Designing an antibody Fv against a P-II family nitrogen regulator

The target is a P-II family nitrogen regulator from Bacillota, or possibly one domain of it.

Target sequence: MDMLMIILNNEEDTDPVLQGLLDIGVRGATIIESTGMGRTLCTKVPMFGGLRTLFQECRPTNKTIFSVIRTKEKLREAIEFINSKLNLEKPGTGFMFVLPVSEAYGFASALDSEQK

Starting antibody Fv: VH: EVQLQQSGPELVQPGASVKISCKTSGYNHNYYKFHWVKQSHGKSLEWIGGILQLIEKKSYKQSFKDKATLTVDKSSSTAYMELNSLTSEDSAVYYCATRGLLYWGQGTLVTVSA VL: DILLTQSPAILSVSPGERVSFSCRASQSVYDELHWFQQRINGSPRLLIEYASTLVSGIPSRFSGSGSGTDFTLTINSVESEDIADYYCQQDEESPWTFGSGTKLEIK

The site spans two helical stretches of the target, P16 to I24 and E73 to K85, and nearby loop residues including G25, R27 and R70. Numbering is sequential along each chain and follows no antibody scheme. All structures and outcomes here come from computation, not experiment. Each candidate edits the working design, the best one so far.

The first candidate combines heavy Y32L, light Y30D and light S94T. Light Y30 rests against target R70, while heavy Y32 and light S94 only graze target D23 and E73, respectively. How would you rate these edits?

Prediction: Very harmful, most likely. No reliable bound arrangement emerges, so there are no contacts to explain why.

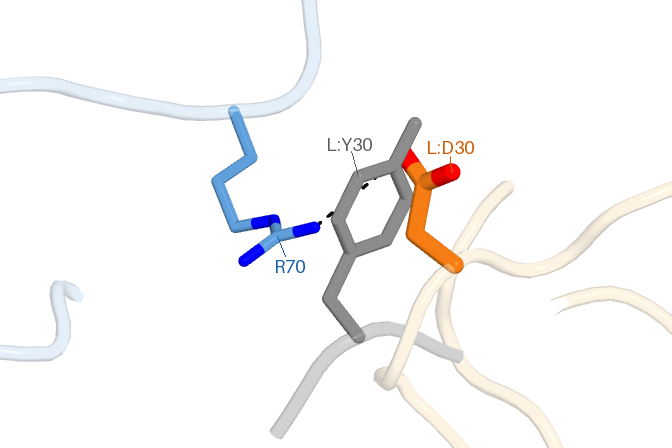
Light Y30D beside target R70, with the old side chain gray, the new one orange and the target blue. Each close-up shows one of several predicted models, with close polar atoms joined by dashes; only those that persist from model to model count as bonds in the text.

Heavy I55Y replaces an isoleucine lying against target E80. How does this alter the interaction?

Prediction: The interaction is greatly diminished. The antibody cannot be placed with confidence, perhaps because the larger tyrosine does not fit against this helix.

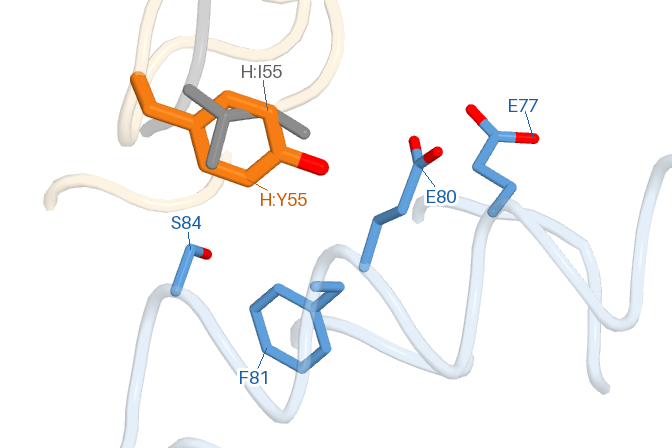
Heavy I55Y with target E77, E80, F81 and S84.

Heavy Y32K and light Y30E put charges in place of the tyrosines by target D23 and R70. Does the pair improve binding, or is it a liability?

Prediction: It's a serious liability. Although both charges look complementary to their neighbours, no dependable complex results.

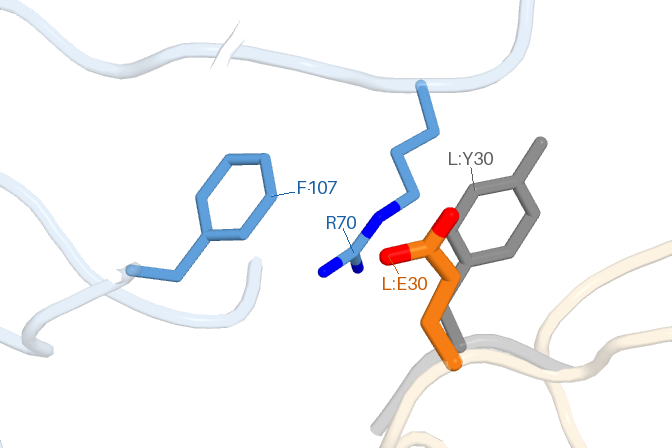
Light Y30E with target R70 and F107.

Heavy Y32F and light Y30R change the same tyrosines, keeping a ring near target D23 and putting arginine by target R70. What happens to recognition?

Prediction: Recognition suffers badly, and the pose is again uncertain. Repulsion between the arginines is plausible, but acidic replacements also fare poorly, so the lost light-chain ring may matter more. The accompanying heavy Y32 edits leave this unsettled.

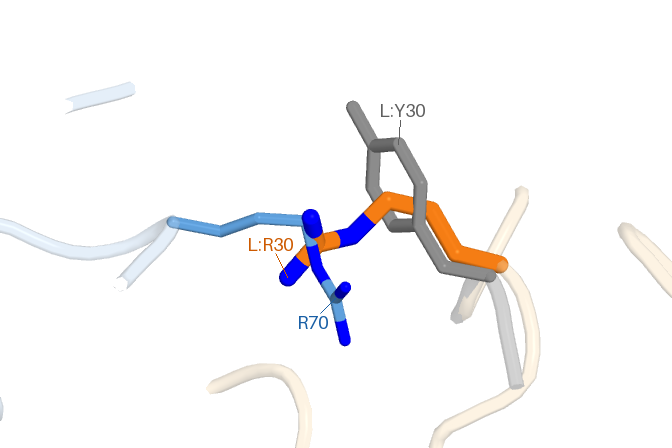
Light Y30R, overlaid on the earlier design's pose, with target R70.

Light E93Y and W96Y replace two residues that have no consistent contact with the target. What do you expect for engagement?

Prediction: Probably stronger engagement, and both edits enter the working design. Light Y93 meets target T71, and light Y96 brushes target I24. Backbone hydrogen bonds appear from heavy G100 to target D23 and from light D91 to target K74, though some heavy-chain packing is lost. The benefit may come from the interface settling differently as a whole.

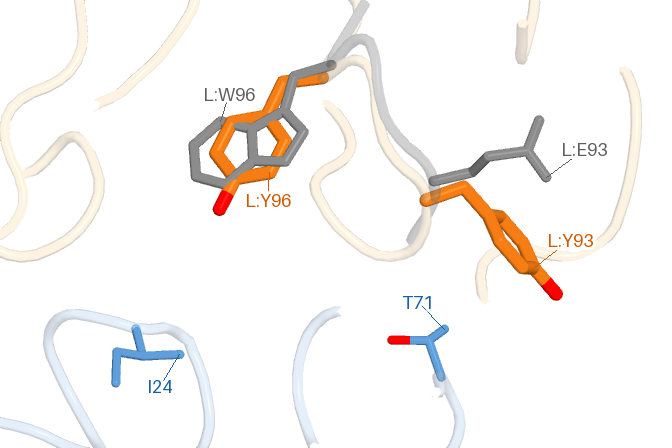
Light E93Y and W96Y with target I24 and T71.

Light Y30F removes the hydroxyl from a ring now touching target R70 and F107, while light E32R reverses a charge paired with target R70. How would you rate this combination?

Prediction: Neutral, most likely, so the working design stands. Light F30 still lies against target R70. Light R32 hydrogen bonds to the backbone of target G25, which may offset its closeness to the positive target residues R70 and K74.

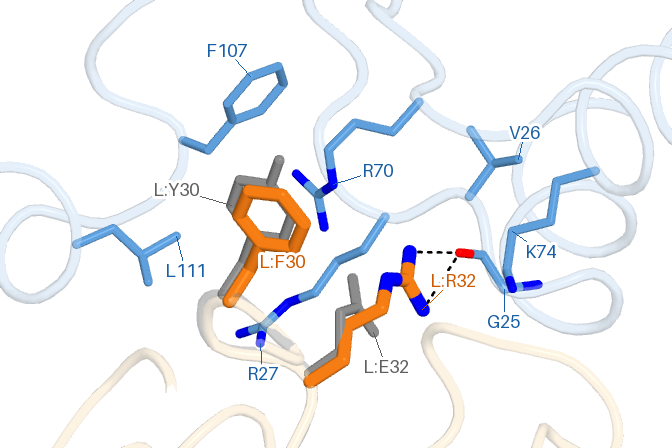
Light Y30F and E32R with target G25, R70, K74 and F107.

This candidate carries heavy G100N, light E92L and light S94T. In that order, the old residues make a backbone hydrogen bond to target D23, a salt bridge with target R70 and a faint contact with target E73. How does the interaction change?

Prediction: The interaction is enhanced, and all three edits are kept. Heavy N100 touches target G25, light L92 lies against target R70 and T71, and light T94 hydrogen bonds to target E73. Light D31 and D91 gain salt bridges with target R70 and K74, respectively, possibly making up for the one removed. No single edit can be credited.

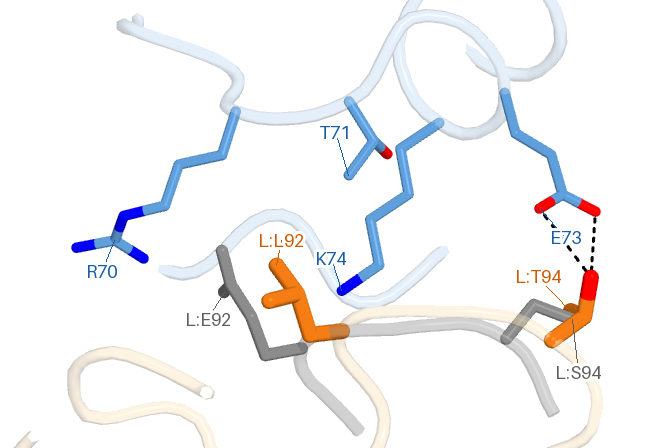
Light E92L and S94T with target R70, T71, E73 and K74.

Heavy T98I changes a residue that skims target D23, and light L92F enlarges the leucine against target R70 and T71. Is this an improvement or a liability?

Prediction: It's a major liability, with no trustworthy pose. Either larger side chain could be crowding its surroundings.

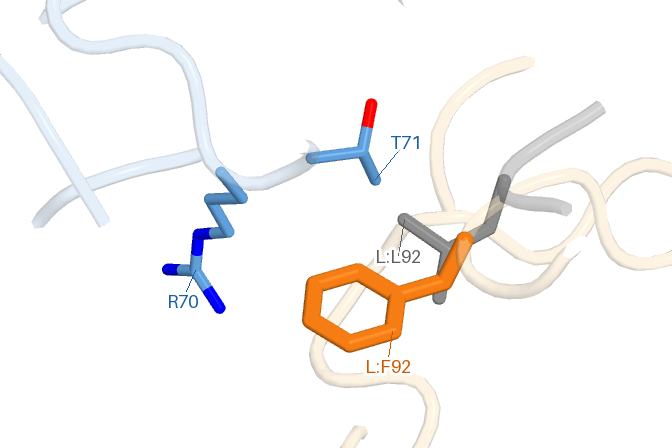
Light L92F with target R70 and T71.

Light D31S and E32L remove two acids that between them form salt bridges with target R27, R70 and K74. How well is the target recognised now?

Prediction: Recognition suffers severely, and no convincing complex forms. This basic patch probably needs negative charge opposite it.

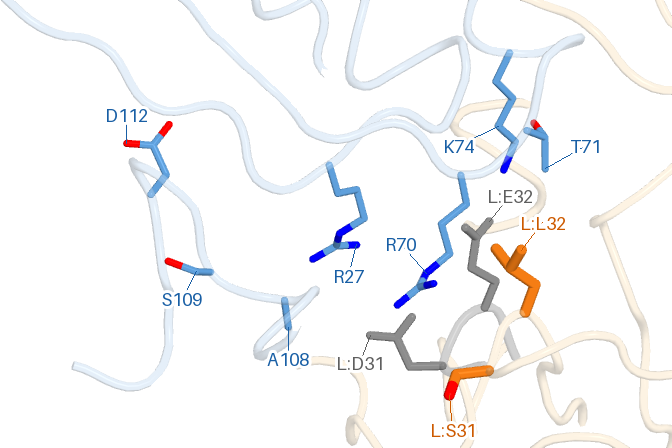
Light D31S and E32L with target R27, R70, K74 and A108.

Heavy Y31F takes the hydroxyl off a tyrosine nestled among target P16, Q19, G20, F81 and K85. What follows for engagement?

Prediction: Probably stronger engagement, and the edit is carried forward. Heavy F31 leaves that patch and only grazes target D23. Its neighbour, heavy Y32, takes over the patch, while heavy N30 gains a backbone hydrogen bond to target Q19. The gain seems to come from the rearranged loop more than from the phenylalanine's own contacts.

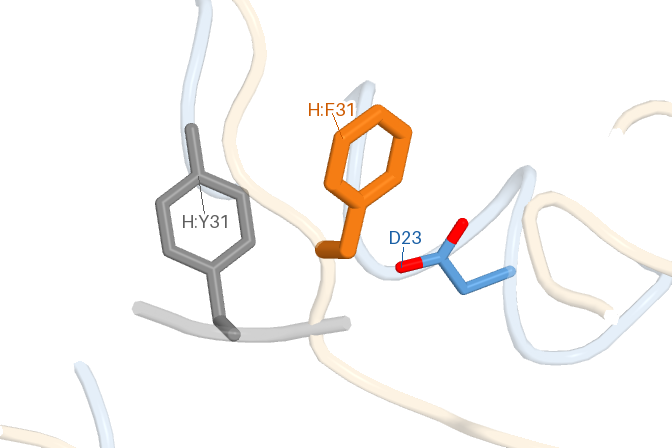
Heavy Y31F near target D23, with the earlier binder overlaid on the candidate's pose.

Heavy Y32K replaces the tyrosine now on that patch. With it come light D91E, lengthening an acid paired with target K74, and light Y93Q, removing a ring from target T71. How would you rate the trio?

Prediction: Harmful, most likely. The pose shifts: heavy K32 contacts only target D23, and heavy F31 partly covers the vacated patch. Light E91 keeps the salt bridge but loses the backbone hydrogen bond, and light Q93 makes no lasting contact. Reduced aromatic packing is a likely contributor.

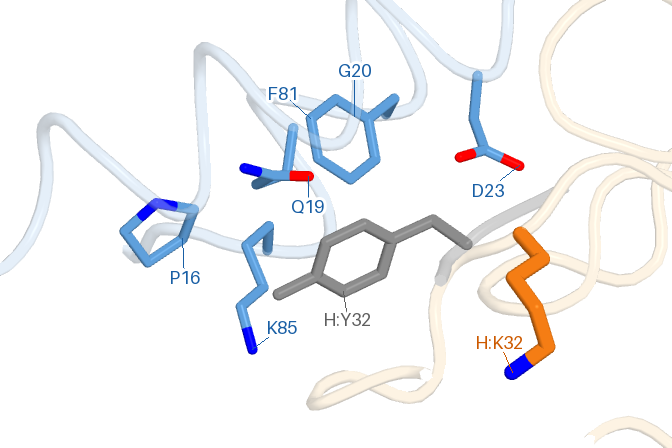
Heavy Y32K with target P16, Q19, G20, D23, F81 and K85.

Heavy N100Q lengthens the residue on target G25, light Y30Q removes the ring on target R70, and light D31N neutralises an acid paired with target R27 and R70. What does this do to the interaction?

Prediction: The interaction is sharply diminished. Heavy Q100 reaches target I24 as well as G25, but light Q30 scarcely meets target R70, and light N31 offers it a hydrogen bond in place of the salt bridges. Heavy R99 also loses its backbone hydrogen bond to target D23. Amides appear to be poor substitutes for the ring and the charge.

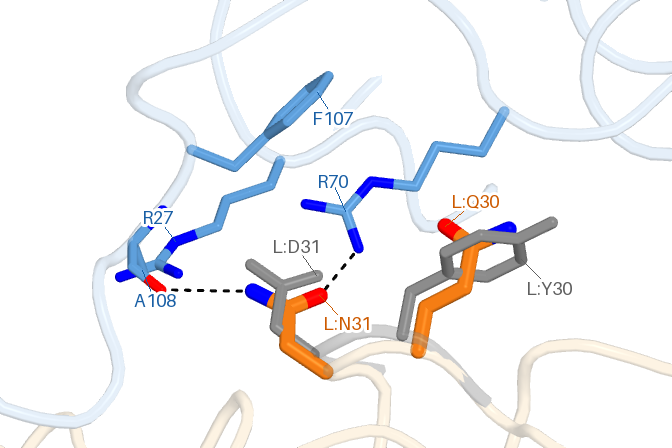
Light D31N and Y30Q with target R27, R70, F107 and A108.

Heavy N30T alters a residue with a backbone hydrogen bond to target Q19, and light Y96D replaces a ring just touching target I24 and K74. Do these edits help binding or hinder it?

Prediction: They hinder it. Heavy T30 preserves the bond, but light D96 falls out of contact and light T94 loses its packing against target E73. The ring may help support its loop, though the pair does not isolate that effect.

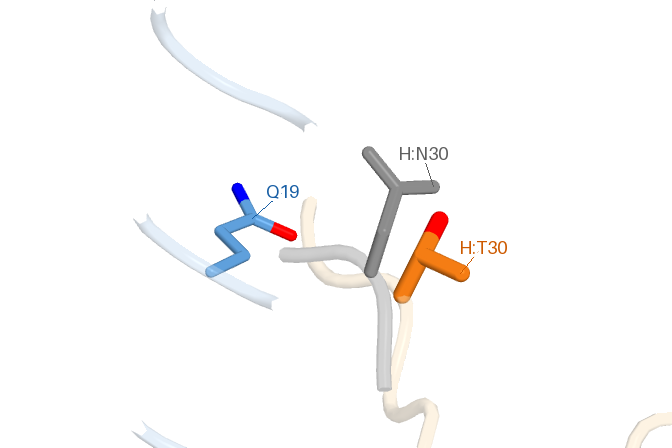
Heavy N30T with target Q19.

Heavy N28V changes a residue at the fringe of target Q19, while heavy L52V shortens the leucine against target F81. How does recognition respond?

Prediction: Recognition suffers. Heavy V28 has no stable contact, and heavy V52 lies against target E77 instead of F81. Valine may be too short to keep that hydrophobic contact.

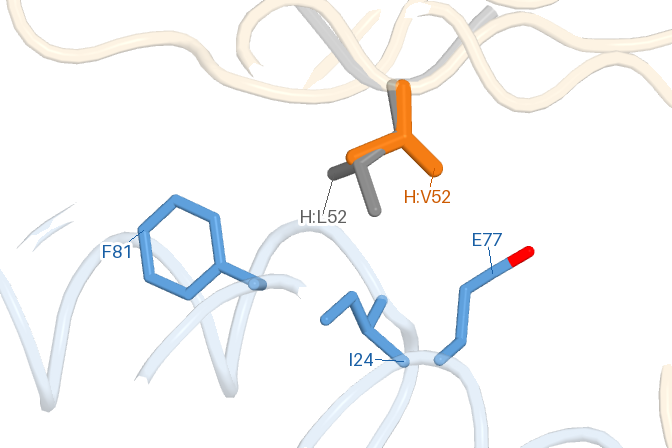
Heavy L52V with target I24, E77 and F81.

Heavy R99V removes an arginine that hydrogen bonds to target Q19, touches target L22 and forms a salt bridge with target D23. Heavy N100D puts an acid at the position on target G25. What is the consequence for engagement?

Prediction: Probably far weaker engagement, with no credible placement. Losing the arginine while adding negative charge near target D23 is a plausible cause.

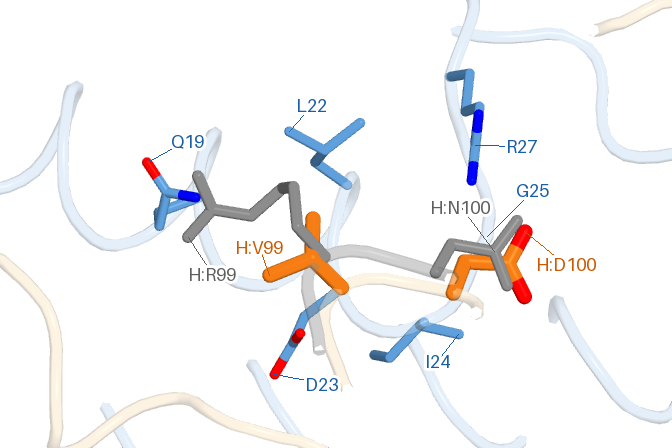
Heavy R99V and N100D with target Q19, L22, D23 and G25.

The best design carries heavy Y31F and G100N with light E92L, E93Y, S94T and W96Y. It is predicted to bind far better than the start, and its interface is modelled with confidence.

Final sequence: VH: EVQLQQSGPELVQPGASVKISCKTSGYNHNFYKFHWVKQSHGKSLEWIGGILQLIEKKSYKQSFKDKATLTVDKSSSTAYMELNSLTSEDSAVYYCATRNLLYWGQGTLVTVSA VL: DILLTQSPAILSVSPGERVSFSCRASQSVYDELHWFQQRINGSPRLLIEYASTLVSGIPSRFSGSGSGTDFTLTINSVESEDIADYYCQQDLYTPYTFGSGTKLEIK

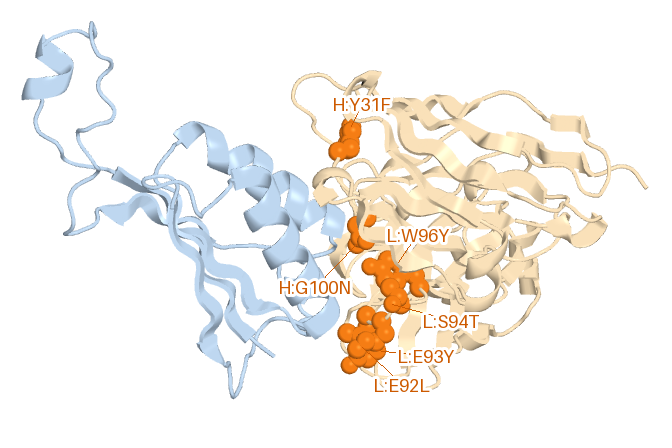
The whole final complex, with the target pale blue, the binder pale orange and side chains that differ from the start as orange spheres.

On the heavy chain, the predictions favor an aromatic ring on the patch around target P16, G20 and F81, supplied by heavy Y32 when heavy 31 is phenylalanine. Aliphatic heavy L52, L54 and I55 line the helix bearing target F81, while positive heavy R99, K33 and K57 pair with target D23, E77 and E80, respectively.

On the light chain, they favor acids at 31, 32 and 91 facing target R27, R70 and K74, although light E32R is tolerated alongside Y30F. They also favor rings at light 30, 93 and 96, leucine at light 92 and threonine at light 94. Much of this rests on combined edits. The predictions argue against tyrosine at heavy 55 and, less directly, against stripping those rings, neutralising light D31, enlarging light L92, shortening heavy L52 or giving up heavy R99.